The target is the N-terminal Ras-GEF domain of human Rap guanine nucleotide exchange factor 3.

Target sequence: NRYTVMSGTPEKILELLLEAMGPDSSAHDPTETFLSDFLLTHRVFMPSAQLCAALLHHFHVEPAGGSEQERSTYVCNKRQQILRLVSQWVALYGSMLHTDPVATSFLQKLSDLVGRDTRLSNLLREQWPERRRCH

Starting nanobody, numbered sequentially along its chain: DVQLVESGGGLVQAGGSLRLSCAASGFTFSNYSMYWGRQAPGKGREWVSGISSDGGATAYASSVKGRFTISRDNAKNTLYLQMNNLKPEDTALYYCARIPAYRDGGKHGAEKHWGQGTQVTVSS

Predicted complex (target, then binder):
Amino acid sequence: NRYTVMSGTPEKILELLLEAMGPDSSAHDPTETFLSDFLLTHRVFMPSAQLCAALLHHFHVEPAGGSEQERSTYVCNKRQQILRLVSQWVALYGSMLHTDPVATSFLQKLSDLVGRDTRLSNLLREQWPERRRCH
Amino acid sequence: DVQLVESGGGLVQAGGSLRLSCAASGFTFSNYSMYWGRQAPGKGREWVSGISSDGGATAYASSVKGRFTISRDNAKNTLYLQMNNLKPEDTALYYCARIPAYRDGGKHGAEKHWGQGTQVTVSS
Repeated sequence: NRYTVMSGTPEKILELLLEAMGPDSSAHDPTETFLSDFLLTHRVFMPSAQLCAALLHHFHVEPAGGSEQERSTYVCNKRQQILRLVSQWVALYGSMLHTDPVATSFLQKLSDLVGRDTRLSNLLREQWPERRRCH
Repeated sequence: DVQLVESGGGLVQAGGSLRLSCAASGFTFSNYSMYWGRQAPGKGREWVSGISSDGGATAYASSVKGRFTISRDNAKNTLYLQMNNLKPEDTALYYCARIPAYRDGGKHGAEKHWGQGTQVTVSS
């Protein structure tokens, strides 16, 4: 019982996962199994190039309503969940992702979009050594 | 005021069935993905099943695959879990949860909301 069975289009499953990963102060988030199972099985139904494209799409999704502050909070939270997913993805498949130019390009784009968030940049660097700044 | 009220639990023999309901109020139910979780005595919470806001995507923990079916009726603001072929290891407090929906501009979407739960006890 260590994995999740999923139904729907790959895009709808990813959307459900990203929404399920919402902010949770608990270290043992009950949706962690969904996240890990998605990442362990995604290549069966969602090739890495498709996952990269979908994640970039969600990174730029704007909310349909709310004030400027509410929309900004939504976007910030969504982007943090995408970064959580990517961090675990790199932890699981880092050696394989090194050899995939689409994944490498995606990770570079994501790093640039996140800017200078040192904590997130360090996580990506530690999990993806070819992306180190050579210090 | 967000409220989630679970019902339909009870005592059932192994092999039996139960249908859980989660009545939602205080928010636009059809805008939110939902899930069922459970917590057995002395254990942490376990994710059981999730469903997208329009019902177009579902996901299940492998321990309940083929036995449980999640569904929703957006017109009635109600989430369901049909549980068939119940086993003693399914014994737990079952709760529904609203998955944060960042589409509301963060007003309600930053925190998960849980109901108080409904007890399911499966005797062998």

Every structure and binding outcome here is a computed prediction, and none has been measured by experiment.

## Candidate 1

We begin with two substitutions in the binder, I51→F in CDR2 and R103→W in CDR3. This candidate is predicted to bind more weakly than the start. Both bring in bulky aromatic rings, and one removes a positive charge. Neither design can be placed reliably on the target, so contacts cannot tell us why, and the start remains the best design so far.

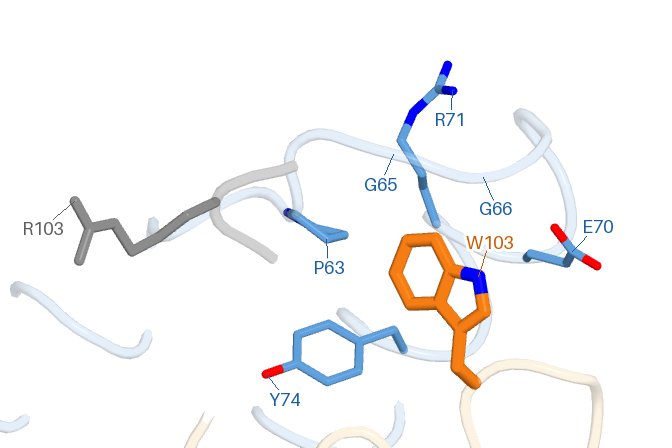
Binder substitution R103→W is shown with target P63, E70, R71 and Y74, the old binder laid onto the new pose, with the old side chain gray, the new one orange and target residues blue. Here and below, any dashes link polar atoms that lie close in one sampled model; a bond that most other predictions lack is treated as absent in the text.

## Candidate 2

Next come S33→K in CDR1 and D104→H in CDR3, and the result probably ranks worse than the start. Adding a lysine and removing an aspartate makes the binder's loops more positive. With the pose uncertain, we cannot say what that charge faces, and we keep neither substitution.

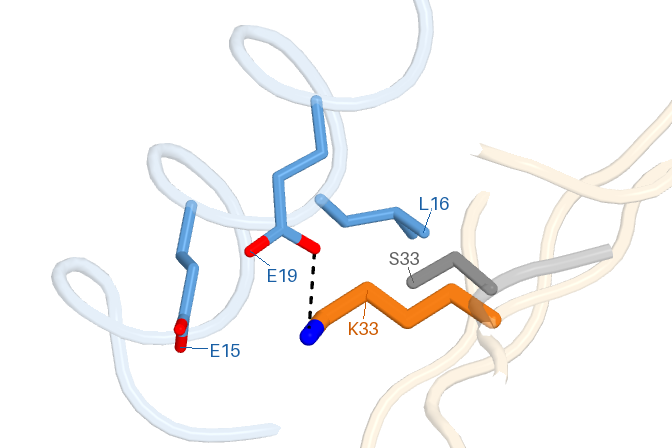
Here is binder S33→K beside target E15, L16 and E19.

## Candidate 3

Now take R103→Y and K112→E, both in CDR3. Predicted binding is weaker than for the start. The charge moves the other way this time, as two basic side chains give way to a neutral ring and an acid, but there is again no dependable pose to interpret.

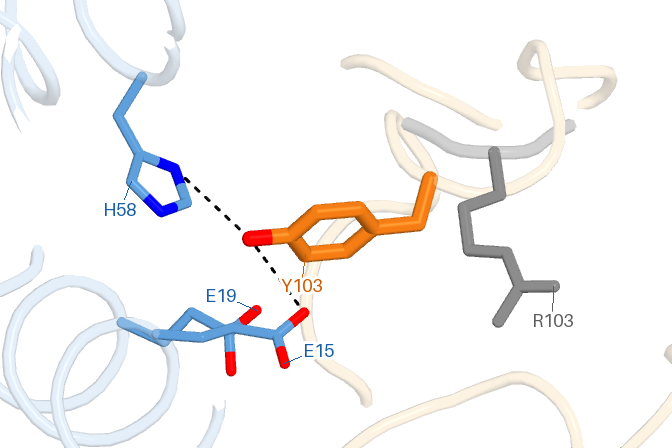
Binder R103→Y appears with target E15, E19 and H58, the old binder overlaid on the new pose.

## Candidate 4

Here R103→Y is paired with K112→L, and the candidate comes out behind the start in the prediction. So the pair loses whether binder position 112 is acidic or hydrophobic. Both versions give up the same two positive charges, a possible cause that no reliable structure supports.

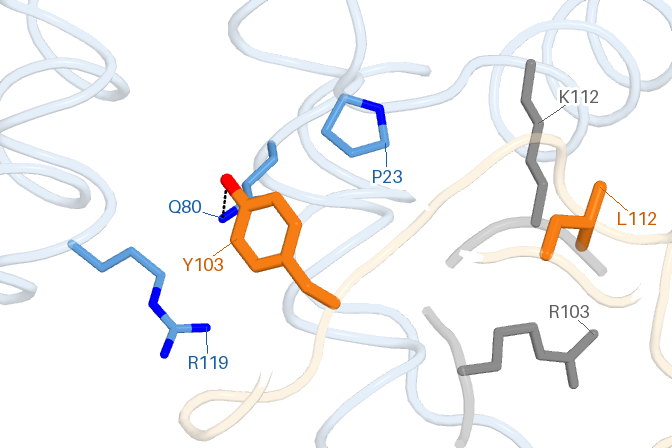
Binder R103→Y and K112→L are drawn with target P23, Q80 and R119, the old binder superimposed on the new pose.

## Candidate 5

What about K112→L alone? It ranks worse than the start. Trading this CDR3 lysine for leucine therefore carries a cost of its own. The binder may prefer a positive or polar side chain here, though we have no trustworthy contacts to check that against.

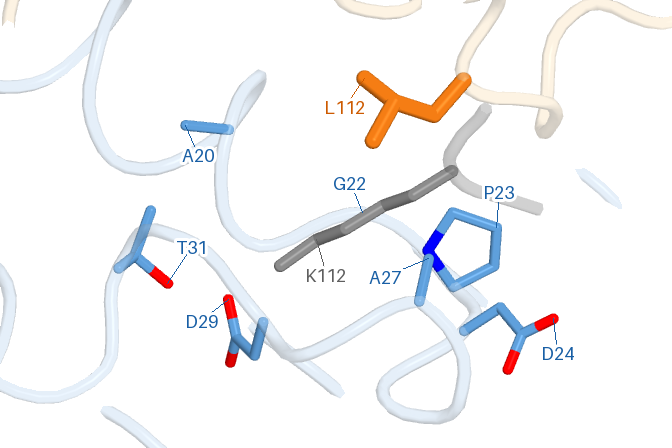
This view shows binder K112→L with target A20, P23, D24, D29 and T31.

## Candidate 6

This candidate combines S33→H in CDR1 with G106→R in CDR3. Predicted binding is essentially unchanged. Two small binder residues become much larger, and the pose stays unresolved. Each could be harmless, or their effects could cancel; either way, we stay with the start.

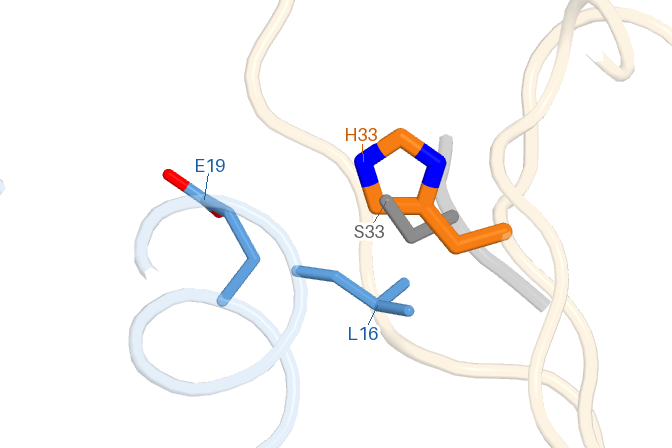
Binder S33→H is shown next to target L16 and E19.

## Candidate 7

Moving to CDR2, we have T58→H, for which predicted binding is probably weaker than for the start. A small hydroxyl-bearing side chain becomes an imidazole ring. Size may matter at this binder position, but the placement is too uncertain to show it.

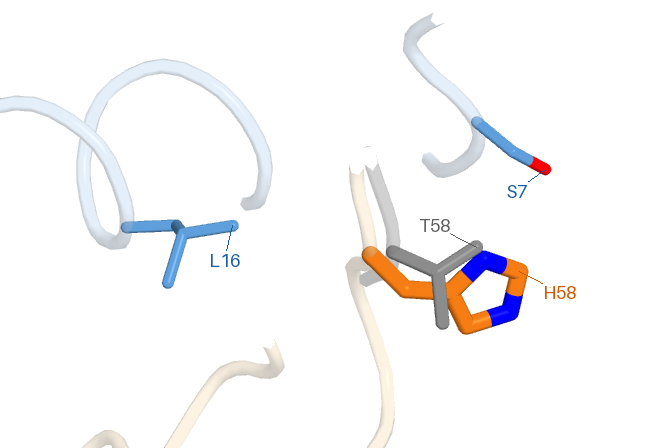
Target S7 and L16 accompany binder T58→H in this close-up.

## Candidate 8

With D54→Q in CDR2 and A110→I in CDR3, the nanobody is predicted to bind more weakly than the start. One substitution removes a negative charge and the other adds branched, hydrophobic bulk. We cannot separate their effects or tie either to a contact.

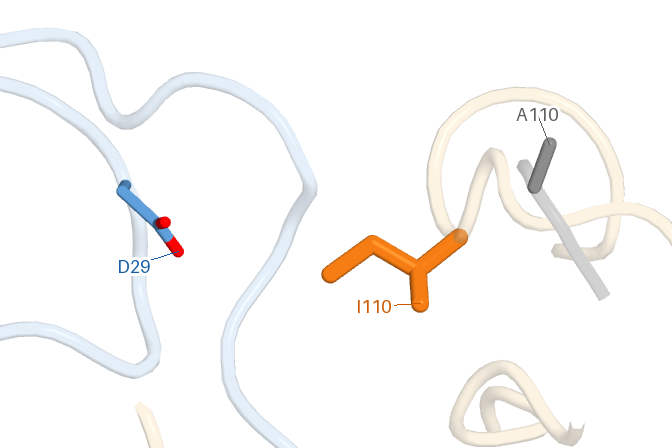
Binder A110→I is drawn with target D29, the old binder laid over the new pose.

## Candidate 9

The single substitution G105→R, in the middle of CDR3, comes out behind the start in the prediction. Glycine permits backbone turns that other residues resist, so arginine might restrict the shape of the loop. That is an inference from general chemistry alone.

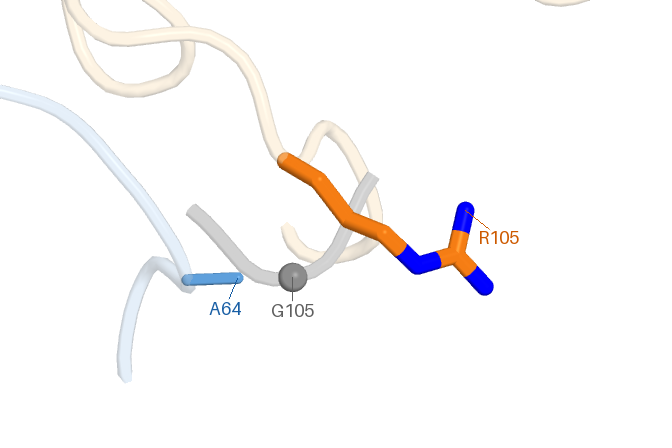
Binder G105→R appears with target A64, the old binder aligned to the new pose.

## Candidate 10

Now we see R103→Y by itself, and it probably ranks worse than the start. Every candidate that puts an aromatic ring in place of this CDR3 arginine has leaned the same way. That gives modest support for keeping the arginine, without revealing a partner for it on the target.

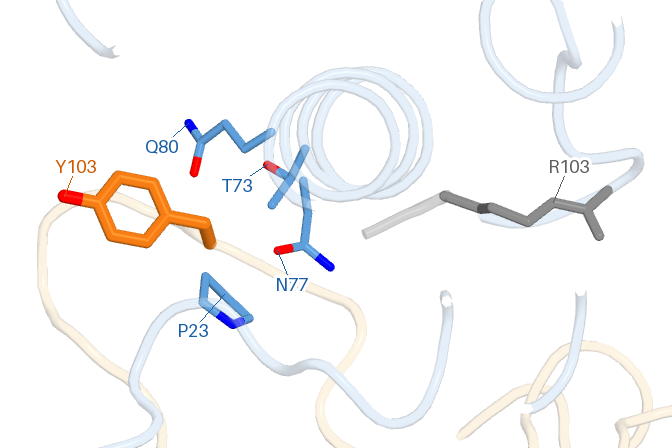
Binder R103→Y is shown with target P23, T73, N77 and Q80, the old binder overlaid on the new pose.

## Candidate 11

Take A57→D in CDR2 together with I99→L in CDR3. Predicted binding is weaker than for the start. The first adds a negative charge, while the second only moves a branch in a hydrophobic side chain. Even that can matter in tight packing, so without a settled pose we cannot blame either one.

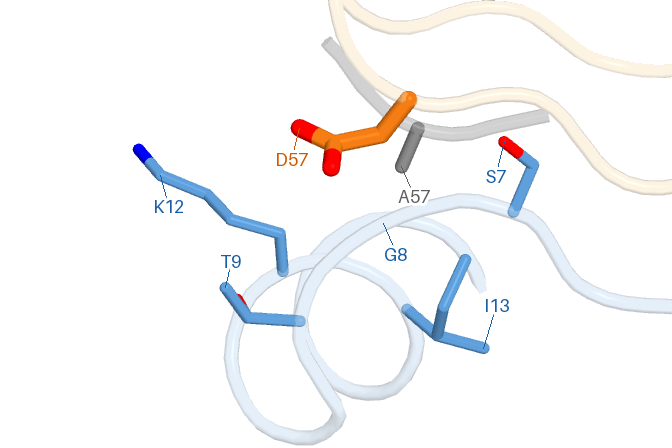
Here binder A57→D is drawn with target S7, G8, T9, K12 and I13.

## Candidate 12

The substitution E111→L, in CDR3, probably comes out behind in the prediction. As at neighbouring binder position 112, exchanging a charge for leucine brings no benefit, and the modelled complex is too doubtful to explain it. The start is still the best design so far.

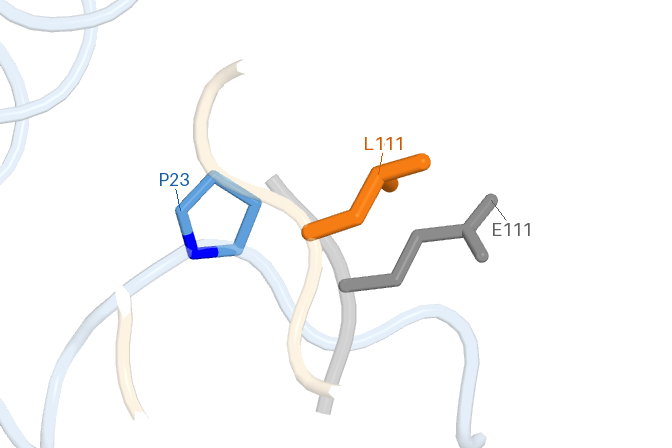
This close-up shows binder E111→L and target P23.

## Candidate 13

Staying in CDR3, we turn to Y102→N. This candidate is predicted to bind more tightly than the start. We now have a pose we can interpret, in which binder N102 rests against Y74, on a target helix.

Asparagine is smaller and more polar than tyrosine, and its flat amide can lie against an aromatic ring. Perhaps the smaller residue helps the loop settle, although we have no reliable view of the old tyrosine for comparison. We carry N102 forward in the best design so far.

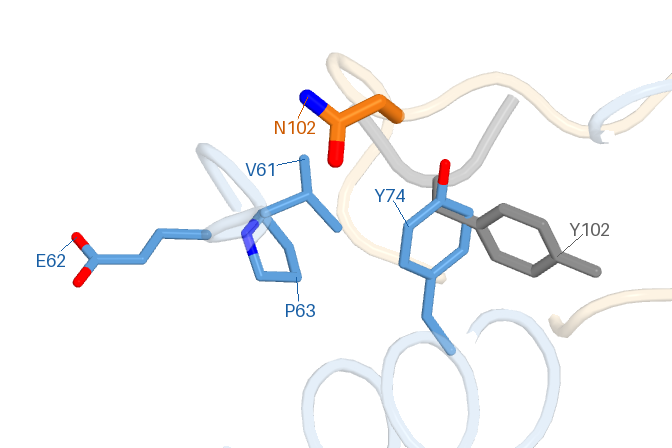
Binder Y102→N appears with target V61, E62, P63 and Y74, the old binder superimposed on the new pose.

## Candidate 14

On that background come two adjacent CDR2 substitutions, A57→H and T58→S, and the candidate ranks better than the best design so far. Binder A57 touches target K12 and I13, whereas H57 touches only K12. At binder position 58, threonine and serine both make a hydrogen bond from their backbone to that of target S7.

Those local contacts hardly explain the gain, but the whole pose also shifts. In the binder's framework, R45 now meets target P30 and E46 meets target T33. Binder W47 gives up its contact with target T31 and gains a backbone hydrogen bond to T33. The benefit may come from this reseating, though neither substitution can claim it alone. Both go forward.

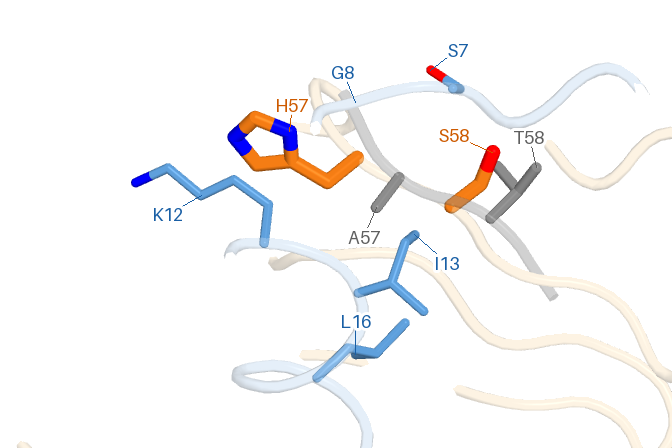
Binder A57→H and T58→S are shown with target S7, G8, K12, I13 and L16.

## Candidate 15

Next we put in two tyrosines, S58→Y in CDR2 and H108→Y in CDR3. Predicted binding is far weaker than for the best design so far. Beforehand, binder S58 holds the backbone hydrogen bond to target S7, and binder H108 has no consistent partner on the target. Afterwards, the nanobody no longer has a well-defined placement, so we cannot see which contact gives way. Neither substitution is kept.

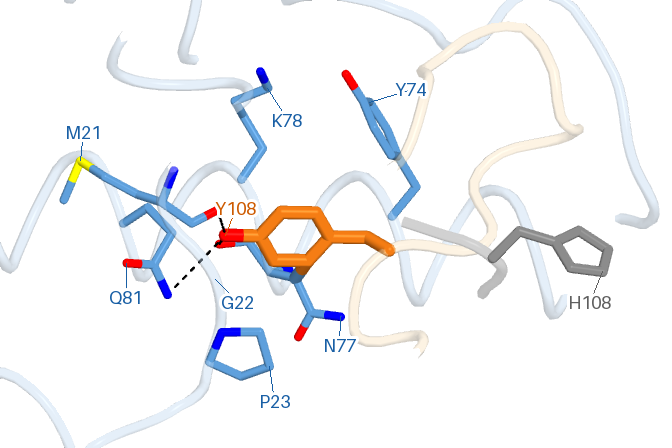
Binder H108→Y is drawn with target M21, P23, Y74, N77, K78 and Q81, the old binder laid onto the new pose.

## Candidate 16

What does S58→Y do alone? It ranks worse than the best design so far. Yet the tyrosine keeps the backbone bond to target S7, adds another hydrogen bond to it and lies against it. Binder H57, A59 and K65 also pick up contacts with target G8, M6 and V5 respectively, while binder E46 loses target T33.

So extra contacts need not mean a better prediction. The ring may favor the target's N-terminal loop at the expense of the framework's fit. Since the loss is smaller than with both tyrosines, H108→Y appears to add harm, at least alongside Y58. We keep S58.

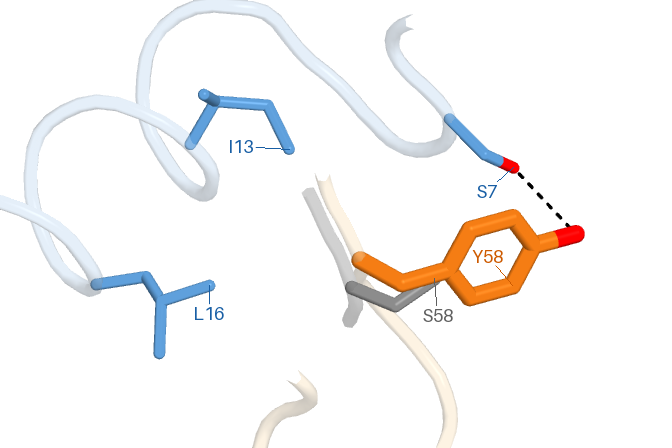
Here is binder S58→Y with target S7, I13 and L16.

## Candidate 17

Now N102→Y restores the original tyrosine, and K107→Y adds another in CDR3. The pair comes out ahead of the best design so far in the prediction. Where binder N102 touches only target Y74, Y102 reaches both Y74 and P63. Binder K107 has no lasting contact, but Y107 settles against target P23 and N77, and the pose shifts.

Aromatic rings often sit well against proline, and each tyrosine finds one, which plausibly explains the gain. Recall, though, that removing Y102 helps in the starting design. Its value may depend on Y107 or on the altered CDR2, and no candidate separates those possibilities. We carry both tyrosines forward.

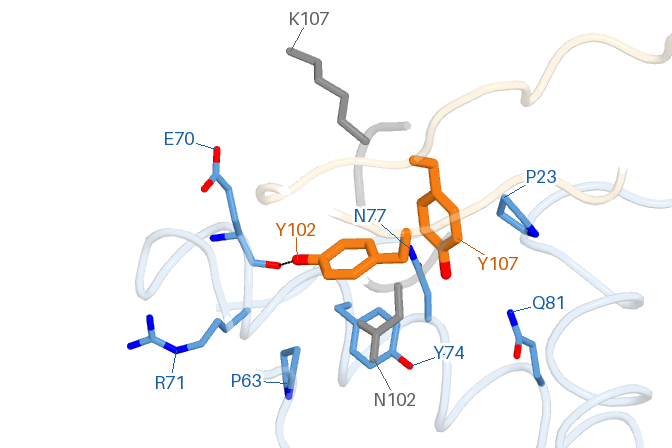
Binder N102→Y and K107→Y appear with target P23, P63, E70, R71, Y74, N77 and Q81.

## Candidate 18

With this revised CDR3, we revisit S58→Y and H108→Y. The candidate is predicted to bind far more weakly than the best design so far. Once more, binder S58 starts out bonded to the backbone of target S7, binder H108 has no stable contact, and the substituted design loses its clear pose. The pair is thus costly in both backgrounds, perhaps because the rings disturb the shape or seating of the loops, and we leave it out.

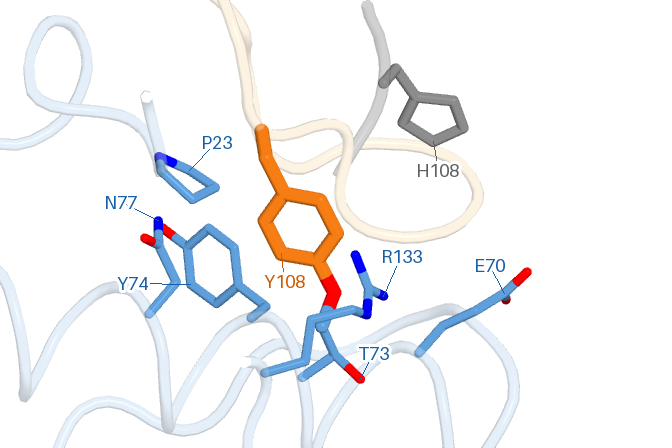
Binder H108→Y is shown with target P23, E70, T73, Y74, N77 and R133, the old binder overlaid on the new pose.

## What the predictions favor

The best design overall is candidate 17: DVQLVESGGGLVQAGGSLRLSCAASGFTFSNYSMYWGRQAPGKGREWVSGISSDGGHSAYASSVKGRFTISRDNAKNTLYLQMNNLKPEDTALYYCARIPAYRDGGYHGAEKHWGQGTQVTVSS

It differs from the start by A57→H, T58→S and K107→Y and ranks far better, although its predicted interface is only moderately certain.

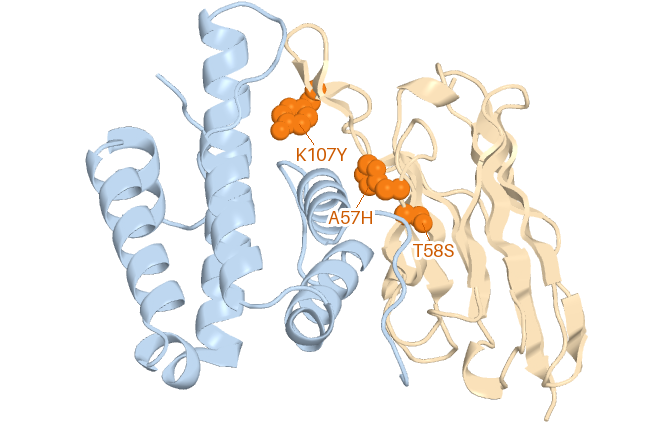
The whole final complex has the target in pale blue and the binder in pale orange, with side chains that differ from the start as orange spheres.

So what does this target want? In CDR3, the predictions favor tyrosines together at 102 and 107, the first against target P63 and Y74, the second against target P23 and N77. In CDR2, they favor histidine at 57, against target K12, paired with a small serine at 58, whose backbone bonds to that of target S7.

Unchanged residues carry the rest of the modelled interface, though most are never varied. Hydrophobic binder I99 meets target E19 and A20, and the small polar binder S33 hydrogen-bonds to that same E19. Compact binder A59 fits against target I13 and F34, and aromatic binder Y35 covers target P30 and T31. The framework matters too: binder W47 lies against target F34 and makes backbone hydrogen bonds with target P30 and T33. Binder S62 hydrogen-bonds to target D37, binder R45 touches target P30, and binder K65 lies along target T4 and V5.

The predictions argue against tyrosine at binder position 58, above all together with tyrosine at 108. In the starting background they also disfavor arginine at 105 and leucine at 112, and probably histidine at 58, tyrosine at 103 and leucine at 111. What they favor is a binder that stays small at 58, keeps its framework seated along target P30 to D37, and places its CDR3 rings against the target's prolines.